The target is CST complex subunit TEN1 from Paramuricea clavata.

Target sequence: MASKEESEKTADVKYCQILSINEINSACLLYEDRAIRTWGKVISHDIHTQQAIVMDDAGEKLSVNTANIEPYGFTLGLYYNLIGDMVKSEKSIMTLQVRTVTCIDELDIDLFVKALELRRKFLNEKVT

Starting antibody Fv, with VH and VL each numbered sequentially: VH: QVQLVQSGAEVKKPGSSVKVSCKASGGSSSLSAASWVRQAPGQGLEWMGGINAYFDDVNYAQKFQGRVTITADESSAYMELSSLRSEDTAVYYCATGAYSYNPRLFDYWGQGTLVTVSS VL: DIQMTQSPSTLSASVGDRVTITCRASQNIYSILAWYQQKPGKAPNLLIYKADALLTGVPSRFSGSGSGTEFTLTISSLQPDDLATYYCQQAYSYLTFGQGTKVEVK

Co-folded model of the target and the binder:
């Protein structure tokens, strides 16, 4: 029996959450072991430690484990879309263990945020 | 699980400085992020600033910019307030979050430190 | 500078009453809002974060709602243990607390 754990992971992928870094950091207790899609500016990347730091426009930072995508050529200062799982790392630091990254155009971020707001409104109307 | 223990009450004269400490223990004894919040007698809560040592970030509320200094080491955070006035009489709290790097959501609080500025 | 305005400032209610406290932000803070309870002589306790998520161990009679600029904390049936001052707090840009709402028993 695979089990409960496999079943729960499949259900969680079905409900992958799209969250800003600010939203993740304001409620990170909710997101341990959850599949998350977020976005932000990559401000550091260390290939040897397999770590990156991503920052939103408000200055909120997210630790990113890049082991699954290395070697990867981040351009510092550019925006990326990141998909992965939130995990608790050493010293209880919540880290996005990333599976997929995509460089995104800064101008497309405004459109993406508006689309996300509409998606959230549409889903709420369907659930009522 | 995480416990925050603050230094004891202080009585200070106007124009002086005070340094309040906050030490984490229990659970993980690491304190990589902390905020300082004060409360004057009979008044509400006021955020002063916070530090995230993991990212090397320090932020201060504009009201306290230039008078407050917040630092941290692995298990402790410190807040120093200079040029004290009588209106700085308050209980000073340190606070942190469950995952220690989130200084903006406070599910762990110290016991508070009363600082009295006599004038 | 995001201003957080709570109403009412003081609320008198009977045990068993439904109590509602509102908090308004001066600009959009999405859902990045928390509610705290503070009893006299004690540090605040976190009740709700992300506008509507209950912290583990908080009684289910507490609930939160809202997004954007308007938020509500509700106590469905007031208990004597709920006599306290309640604060909202935004964390979208820096940190700002509301001025507090003191809940008293009639």
């Amino acid at each position: 029996m695979a089990s409960k754990e496999e079943s729960e992971k499949t259900a969680d992928v079905k409900y992958c959450q799209i969250l800003s870094i600010n939203e993740i950091n304001s409620a990170c207790l909710l997101y341990e072991d959850r599949a998350i899609r977020t976005w932000g500016k990559v401000i550091s990347h260390d290939i040897h430690t397999q770590q990156a730091i991503v920052m939103d426009d408000a200055g909120e930072k997210l630790s990113v484990n890049t082991a699954n995508i290395e070697p990867y050529g981040f351009t510092l200062g550019l925006y990326y879309n990141l998909i992965g799982d939130m995990v608790k790392s050493e010293k209880s630091i919540m880290t996005l263990q990333v599976r997929t990254v995509t460089c995104i155009d800064e101008l497309d971020i405004d459109l993406f945020v508006k689309a996300l707001e509409l998606r959230r409104k549409f889903l709420n109307e369907k659930v009522t | 699980q995480v416990q925050l223990v603050q230094s004891g009450a202080e009585v200070k004269k106007p124009g002086s400085s005070v340094k309040v400490s906050c030490k984490a223990s229990g659970g993980s004894s690491s304190l990589s992020a902390a905020s300082w919040v004060r409360q004057a007698p009979g008044q509400g809560l006021e955020w002063m600033g916070g530090i995230n040592a993991y990212f090397d970030d320090v932020n201060y509320a504009q009201k306290f910019q230039g008078r407050v200094t917040i630092t941290a080491d692995e298990s402790s955070a410190y807040m120093e307030l200079s040029s004290l006035r009588s209106e700085d009489t308050a209980v000073y709290y340190c606070a942190t979050g469950a995952y220690s790097y989130n200084p903006r959501l406070f599910d762990y609080w110290g016991q508070g430190t009363l600082v009295t500025v006599s004038s | 500078d995001i201003q957080m305005t709570q109403s009412p400032s003081t609320l008198s209610a009977s045990v068993g009453d439904r109590v509602t406290i509102t908090c308004r932000a001066s600009q959009n803070i999405y859902s990045i809002l928390a509610w705290y309870q503070q009893k006299p002589g004690k540090a605040p306790n976190l009740l709700i974060y992300k506008a509507d998520a209950l912290l583990t161990g908080v009684p289910s009679r507490f609930s939160g709602s809202g997004s954007g600029t308007e938020f509500t904390l509700t106590i469905s049936s007031l208990q004597p243990d709920d006599l306290a001052t309640y604060y909202c707090q935004q964390a979208y840009s820096y940190l700002t607390f509301g001025q507090g709402t003191k809940v008293e028993v009639k």

Nothing here is measured in a laboratory: the structures are predicted, and each effect is judged from the computed interface.

## Candidate 1: VL p.Lys50Ile

The starting design is the first reference. Its VL Lys50, in CDR-L2, lies against target Ala27 and Leu30 and hydrogen-bonds to target Tyr31. Once p.Lys50Ile is introduced, the predicted interaction persists essentially unaltered, and the reference keeps lysine.

The isoleucine touches target Ala27 and Thr128 but gives up Leu30 and the hydrogen bond. The new contact may roughly offset what is lost.

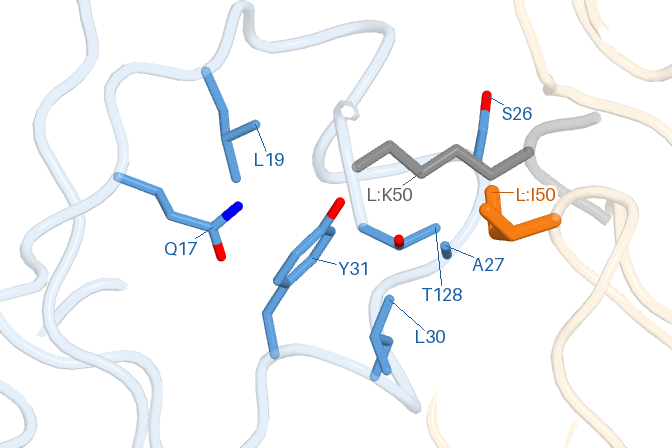
VL p.Lys50Ile, with the old side chain in gray, the new one in orange and target residues, including Ala27, Leu30, Tyr31 and Thr128, in blue. Dashes in these pictures mark polar contacts in a single prediction; the text counts only contacts that most of the models share.

## Candidate 2: VH p.Leu105Phe

VH Leu105, in CDR-H3, only grazes target Ser26 and Ala27. With the p.Leu105Phe variant, the binder is predicted to bind far more loosely, so leucine stays.

The model finds no reliable placement for this binder, leaving no contacts to interpret. One possibility is that the larger ring disturbs the shape of CDR-H3.

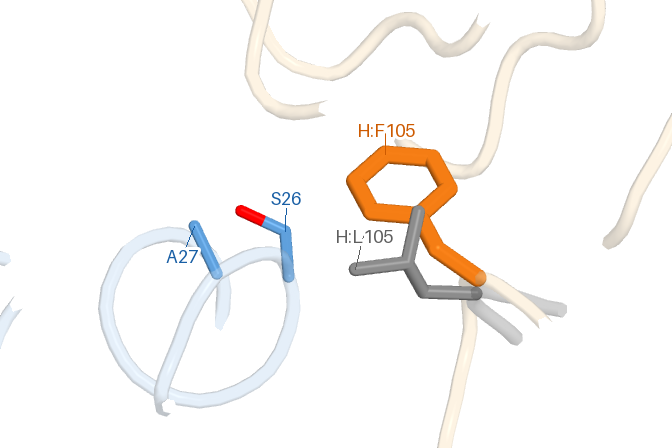
VH p.Leu105Phe beside target Ser26 and Ala27.

## Candidate 3: VL p.Tyr49Ile

VL Tyr49 is a framework residue resting on target Ala27 and Leu30. The binder carrying p.Tyr49Ile far outperforms the reference in predicted binding and becomes the new reference.

Isoleucine meets the same target residues, so the contacts alone do not explain the gain. A compact aliphatic side chain may fit this nonpolar patch of helix better than a long phenolic one.

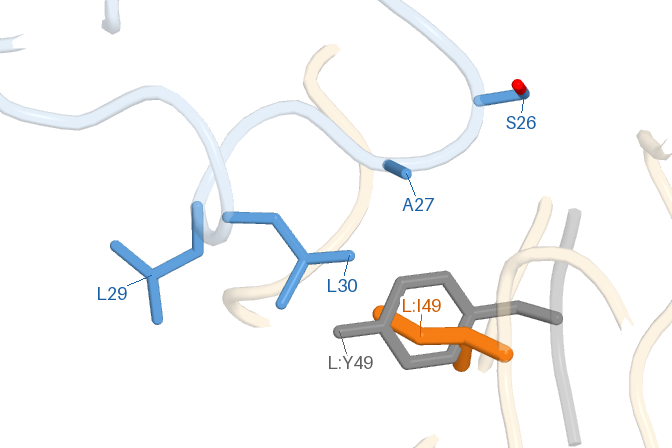
VL p.Tyr49Ile with target Ser26, Ala27, Leu29 and Leu30.

## Candidate 4: VH p.Arg104Asn

VH Arg104, in CDR-H3, lies along target Glu60, forms a salt bridge with it and hydrogen-bonds to target Asn22. Once p.Arg104Asn is introduced, the modelled interaction weakens, and arginine is retained.

Asparagine hydrogen-bonds to target Glu60, but it is uncharged and no longer bonds to Asn22. Elsewhere, VH Tyr99 gains contact with target Lys88, and VH Leu105 with target Leu29. These additions apparently cannot replace arginine's charge and reach.

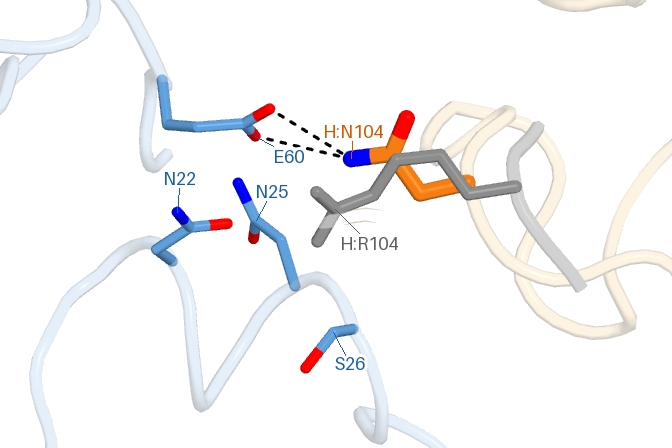
VH p.Arg104Asn with target Asn22, Asn25, Ser26 and Glu60.

## Candidate 5: VH p.Leu105Gly

In the current reference, VH Leu105 just brushes target Ser26. With the p.Leu105Gly variant, the binder is expected to hold the target far more loosely, and the mutation is dropped.

Again, no dependable bound structure emerges. Since both enlarging and removing this side chain are costly, leucine probably supports the conformation of CDR-H3. A residue can matter greatly while making little contact with the target.

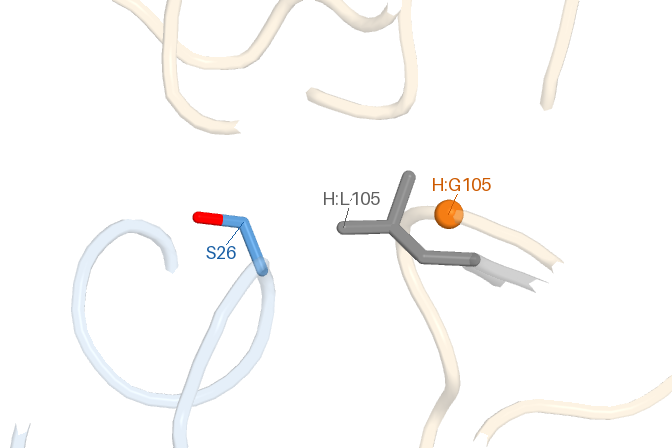
VH p.Leu105Gly next to target Ser26.

## Candidate 6: VH p.Tyr101Asn

VH Tyr101, in CDR-H3, sits against target Asn25, Cys28, Ile93 and Met94. Carrying p.Tyr101Asn, the binder outperforms the reference in computed binding, and the mutation is carried forward.

Asparagine stays against target Ile93 and Met94 and hydrogen-bonds to the Met94 backbone. Tyrosine makes such a bond in the starting design but lacks it in the reference just replaced. The short amide may reach that backbone more comfortably than the bulky ring.

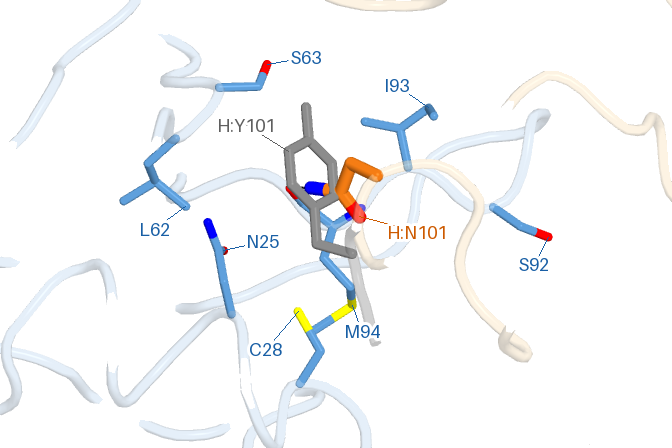
VH p.Tyr101Asn among target residues including Asn25, Cys28, Ile93 and Met94.

## Candidate 7: VH p.Ser32Leu

VH Ser32, in CDR-H1, has no consistent contact with the target. Once p.Ser32Leu is introduced, the predicted interaction remains much the same, and the reference is unchanged.

Leucine reaches target Lys91, in a loop. Leaning on a flexible, charged side chain probably buries too little nonpolar surface to matter.

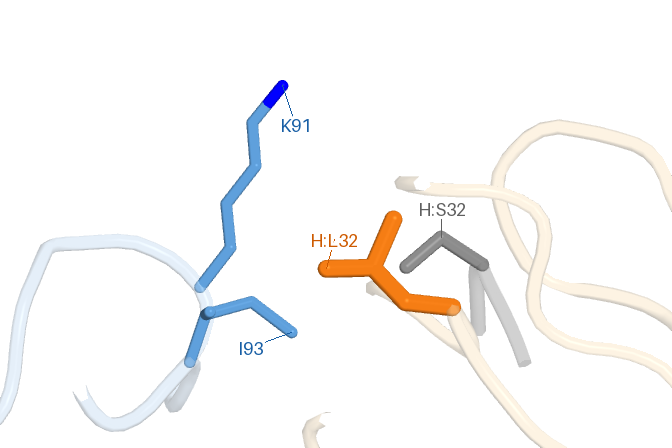
VH p.Ser32Leu with target Lys91 and Ile93.

## Candidate 8: VH p.Tyr108Trp

VH Tyr108, at the end of CDR-H3, also lacks a lasting target contact. With the p.Tyr108Trp variant, the binder is predicted to bind about as before, so tyrosine stays.

Tryptophan does not engage the target either, which likely explains why exchanging these aromatic rings matters little. The hydrogen bond from VH Arg104 to target Asn22 disappears without evident cost, suggesting that it is the lesser part of that arginine's contribution.

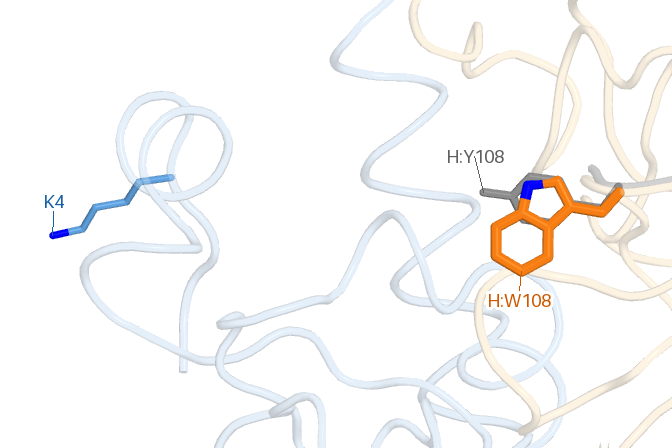
VH p.Tyr108Trp shown with target Lys4.

## Candidate 9: VH p.Phe55Leu and VL p.Tyr92Arg

VH Phe55, in CDR-H2, covers the target's strand residues Ile53, Lys61, Leu62 and Ser63. VL Tyr92, in CDR-L3, hydrogen-bonds through its backbone to target Asn22. The binder carrying p.Phe55Leu and p.Tyr92Arg falls far short of the reference in predicted binding, and neither mutation is kept.

VH Leu55 only skims target Lys61 and Ser63, and VL Arg92 scarcely meets target Asn22, which now bonds to the VL Ala91 backbone. VH Tyr54 loses its hydrogen bond to target Ser63, VH Asp57 its salt bridge with target Lys61, and VH Arg104 its bond to Asn22. The flat phenyl ring may be what seats CDR-H2 on the strands, although the effects of the two mutations cannot be separated.

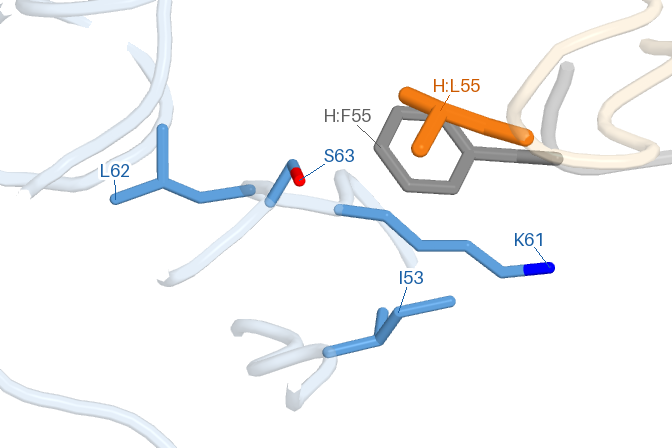
VH p.Phe55Leu with target Ile53, Lys61, Leu62 and Ser63.

## Candidate 10: VH p.Ser100Ala

VH Ser100, in CDR-H3, hydrogen-bonds to the backbone of target Lys91, while its own backbone pairs with that of target Ser92. Once p.Ser100Ala is introduced, the computed interaction is largely unaltered, and serine remains.

Alanine loses the bond to Lys91 but preserves the backbone pairing, which needs no side chain. The hydroxyl therefore appears dispensable.

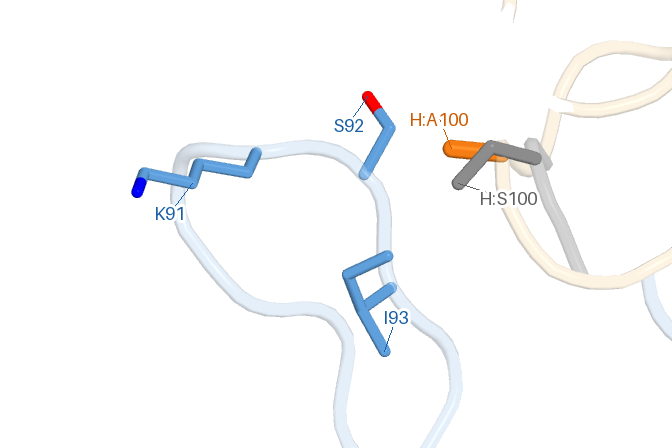
VH p.Ser100Ala alongside target Lys91, Ser92 and Ile93.

## Candidate 11: VH p.Asn102Ser and VL p.Ala91Leu

VH Asn102, in CDR-H3, touches target Asn25 and Cys28 and hydrogen-bonds to the Asn25 backbone. VL Ala91, in CDR-L3, makes only glancing contact with target Asn22. With p.Asn102Ser and p.Ala91Leu together, the binder is predicted to bind more tightly, and this candidate becomes the reference.

VH Ser102 hydrogen-bonds to target Glu60, and VL Leu91 rests on target Ser26, a contact that VL Ile32 gives up. VH Tyr54 also gains a hydrogen bond to target Gln51. The benefit could come from another polar partner for Glu60, from better filling beside the helix, or from both, as neither mutation is tested alone.

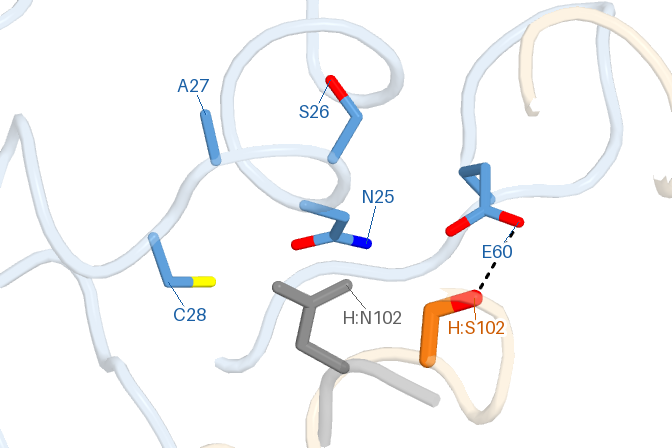
VH p.Asn102Ser with target residues including Asn25, Cys28 and Glu60.

## Candidate 12: VH p.Ser100Met

VH Ser100 now holds the target only through its backbone bond with target Ser92. The binder carrying p.Ser100Met roughly matches the reference in modelled binding and does not replace it.

Methionine keeps that bond and adds contact with target Ile93. With serine, alanine and methionine faring alike, this position seems to contribute mainly through its backbone.

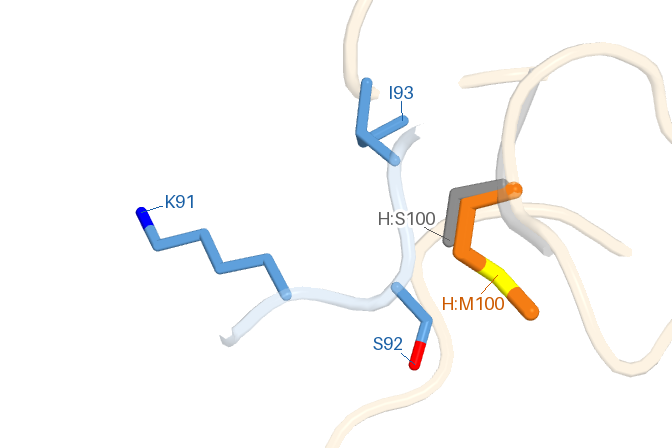
VH p.Ser100Met alongside target Lys91, Ser92 and Ile93.

## Candidate 13: VH p.Ala98Ile and VH p.Tyr99Lys

In CDR-H3, VH Ala98 lightly contacts target Lys88 and Ser92. VH Tyr99 nestles among target Cys28, Leu29, Lys88 and Met94 and hydrogen-bonds to target Glu32. Once p.Ala98Ile and p.Tyr99Lys are introduced, the predicted interaction weakens, and the reference stands.

VH Ile98 only grazes target Ser92, and VH Lys99 retains just target Leu29, forming no salt bridge with Glu32. VH Ser100 loses its backbone bond and VH Asn101 its hold on target Asn25, although VH Phe55 gains contact with target Ser63. Losing a ring that spans the target's helix and strands is a plausible cause, but the bulkier residue at VH position 98 may also shift the loop.

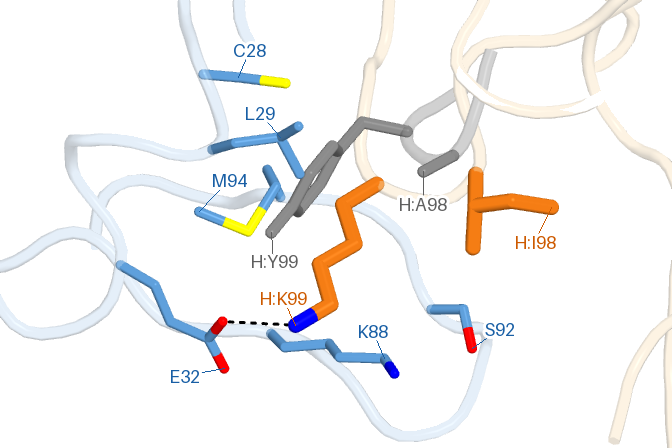
VH p.Ala98Ile and VH p.Tyr99Lys with target Cys28, Leu29, Glu32, Lys88, Ser92 and Met94.

## Candidate 14: VH p.Asn101Phe and VH p.Arg104Thr

VH Asn101 contacts target Asn25, Cys28, Ile93 and Met94, hydrogen-bonding to Asn25 and the Met94 backbone. VH Arg104 pairs with target Glu60 and bonds to target Asn22. With p.Asn101Phe and p.Arg104Thr in place, the binder is expected to bind far more loosely, and both are discarded.

VH Phe101 touches target Asn25, Leu62, Ile93 and Met94 without hydrogen bonds, and VH Thr104 makes no stable contact. The bonds from VH Ser100 to target Ser92 and from VH Ser102 to target Glu60 vanish, while VL Ile49 gains target Leu29. Both mutations may contribute, since earlier single changes favor asparagine over an aromatic ring at VH 101 and arginine over a short, neutral residue at VH 104.

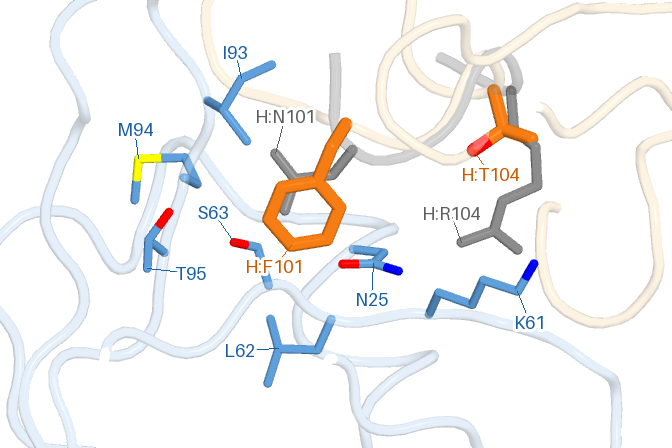
VH p.Asn101Phe and VH p.Arg104Thr with target residues including Asn25, Leu62, Ile93 and Met94.

## The resulting design

The best design is candidate 11, which carries VL p.Tyr49Ile, VL p.Ala91Leu, VH p.Tyr101Asn and VH p.Asn102Ser. Its predicted binding is far better than that of the starting design, and its interface is modelled with confidence.

Final sequence: VH: QVQLVQSGAEVKKPGSSVKVSCKASGGSSSLSAASWVRQAPGQGLEWMGGINAYFDDVNYAQKFQGRVTITADESSAYMELSSLRSEDTAVYYCATGAYSNSPRLFDYWGQGTLVTVSS VL: DIQMTQSPSTLSASVGDRVTITCRASQNIYSILAWYQQKPGKAPNLLIIKADALLTGVPSRFSGSGSGTEFTLTISSLQPDDLATYYCQQLYSYLTFGQGTKVEVK

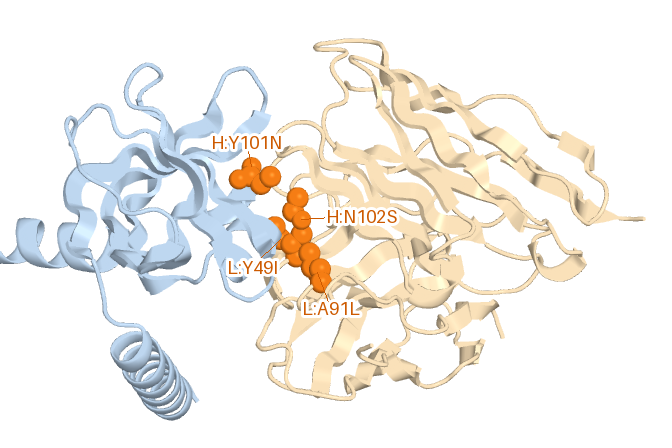
The whole final complex, with the target in pale blue, the binder in pale orange and the side chains that differ from the start as orange spheres.

## What this target wants from a binder

The predictions favor an interface centered on CDR-H3. Tyrosine at VH 99 spans target Leu29 and Met94 while bonding to Glu32, and a small amide at VH 101 bonds to target Asn25 and the Met94 backbone. At VH 104, a long, positive side chain suits target Glu60.

Along the target's helical surface, the models prefer a compact hydrophobic residue at VL 49 against Ala27 and Leu30. VL Leu91 on target Ser26 and VH Ser102 on target Glu60 are favored as a pair. On the strands around target Lys61 and Ser63, they support keeping the aromatic VH Tyr54 and Phe55 and the acidic VH Asp57, though none is tested alone.

The substitutions tried at VH 32, 100 and 108 and at VL 50 make little predicted difference, even when they add a contact. The predictions argue against replacing VH Leu105 with a ring or glycine and against a short, neutral residue at VH 104. They also disfavor an aromatic residue at VH 101 and, on the evidence of paired mutations only, removing the rings at VH 55 and 99.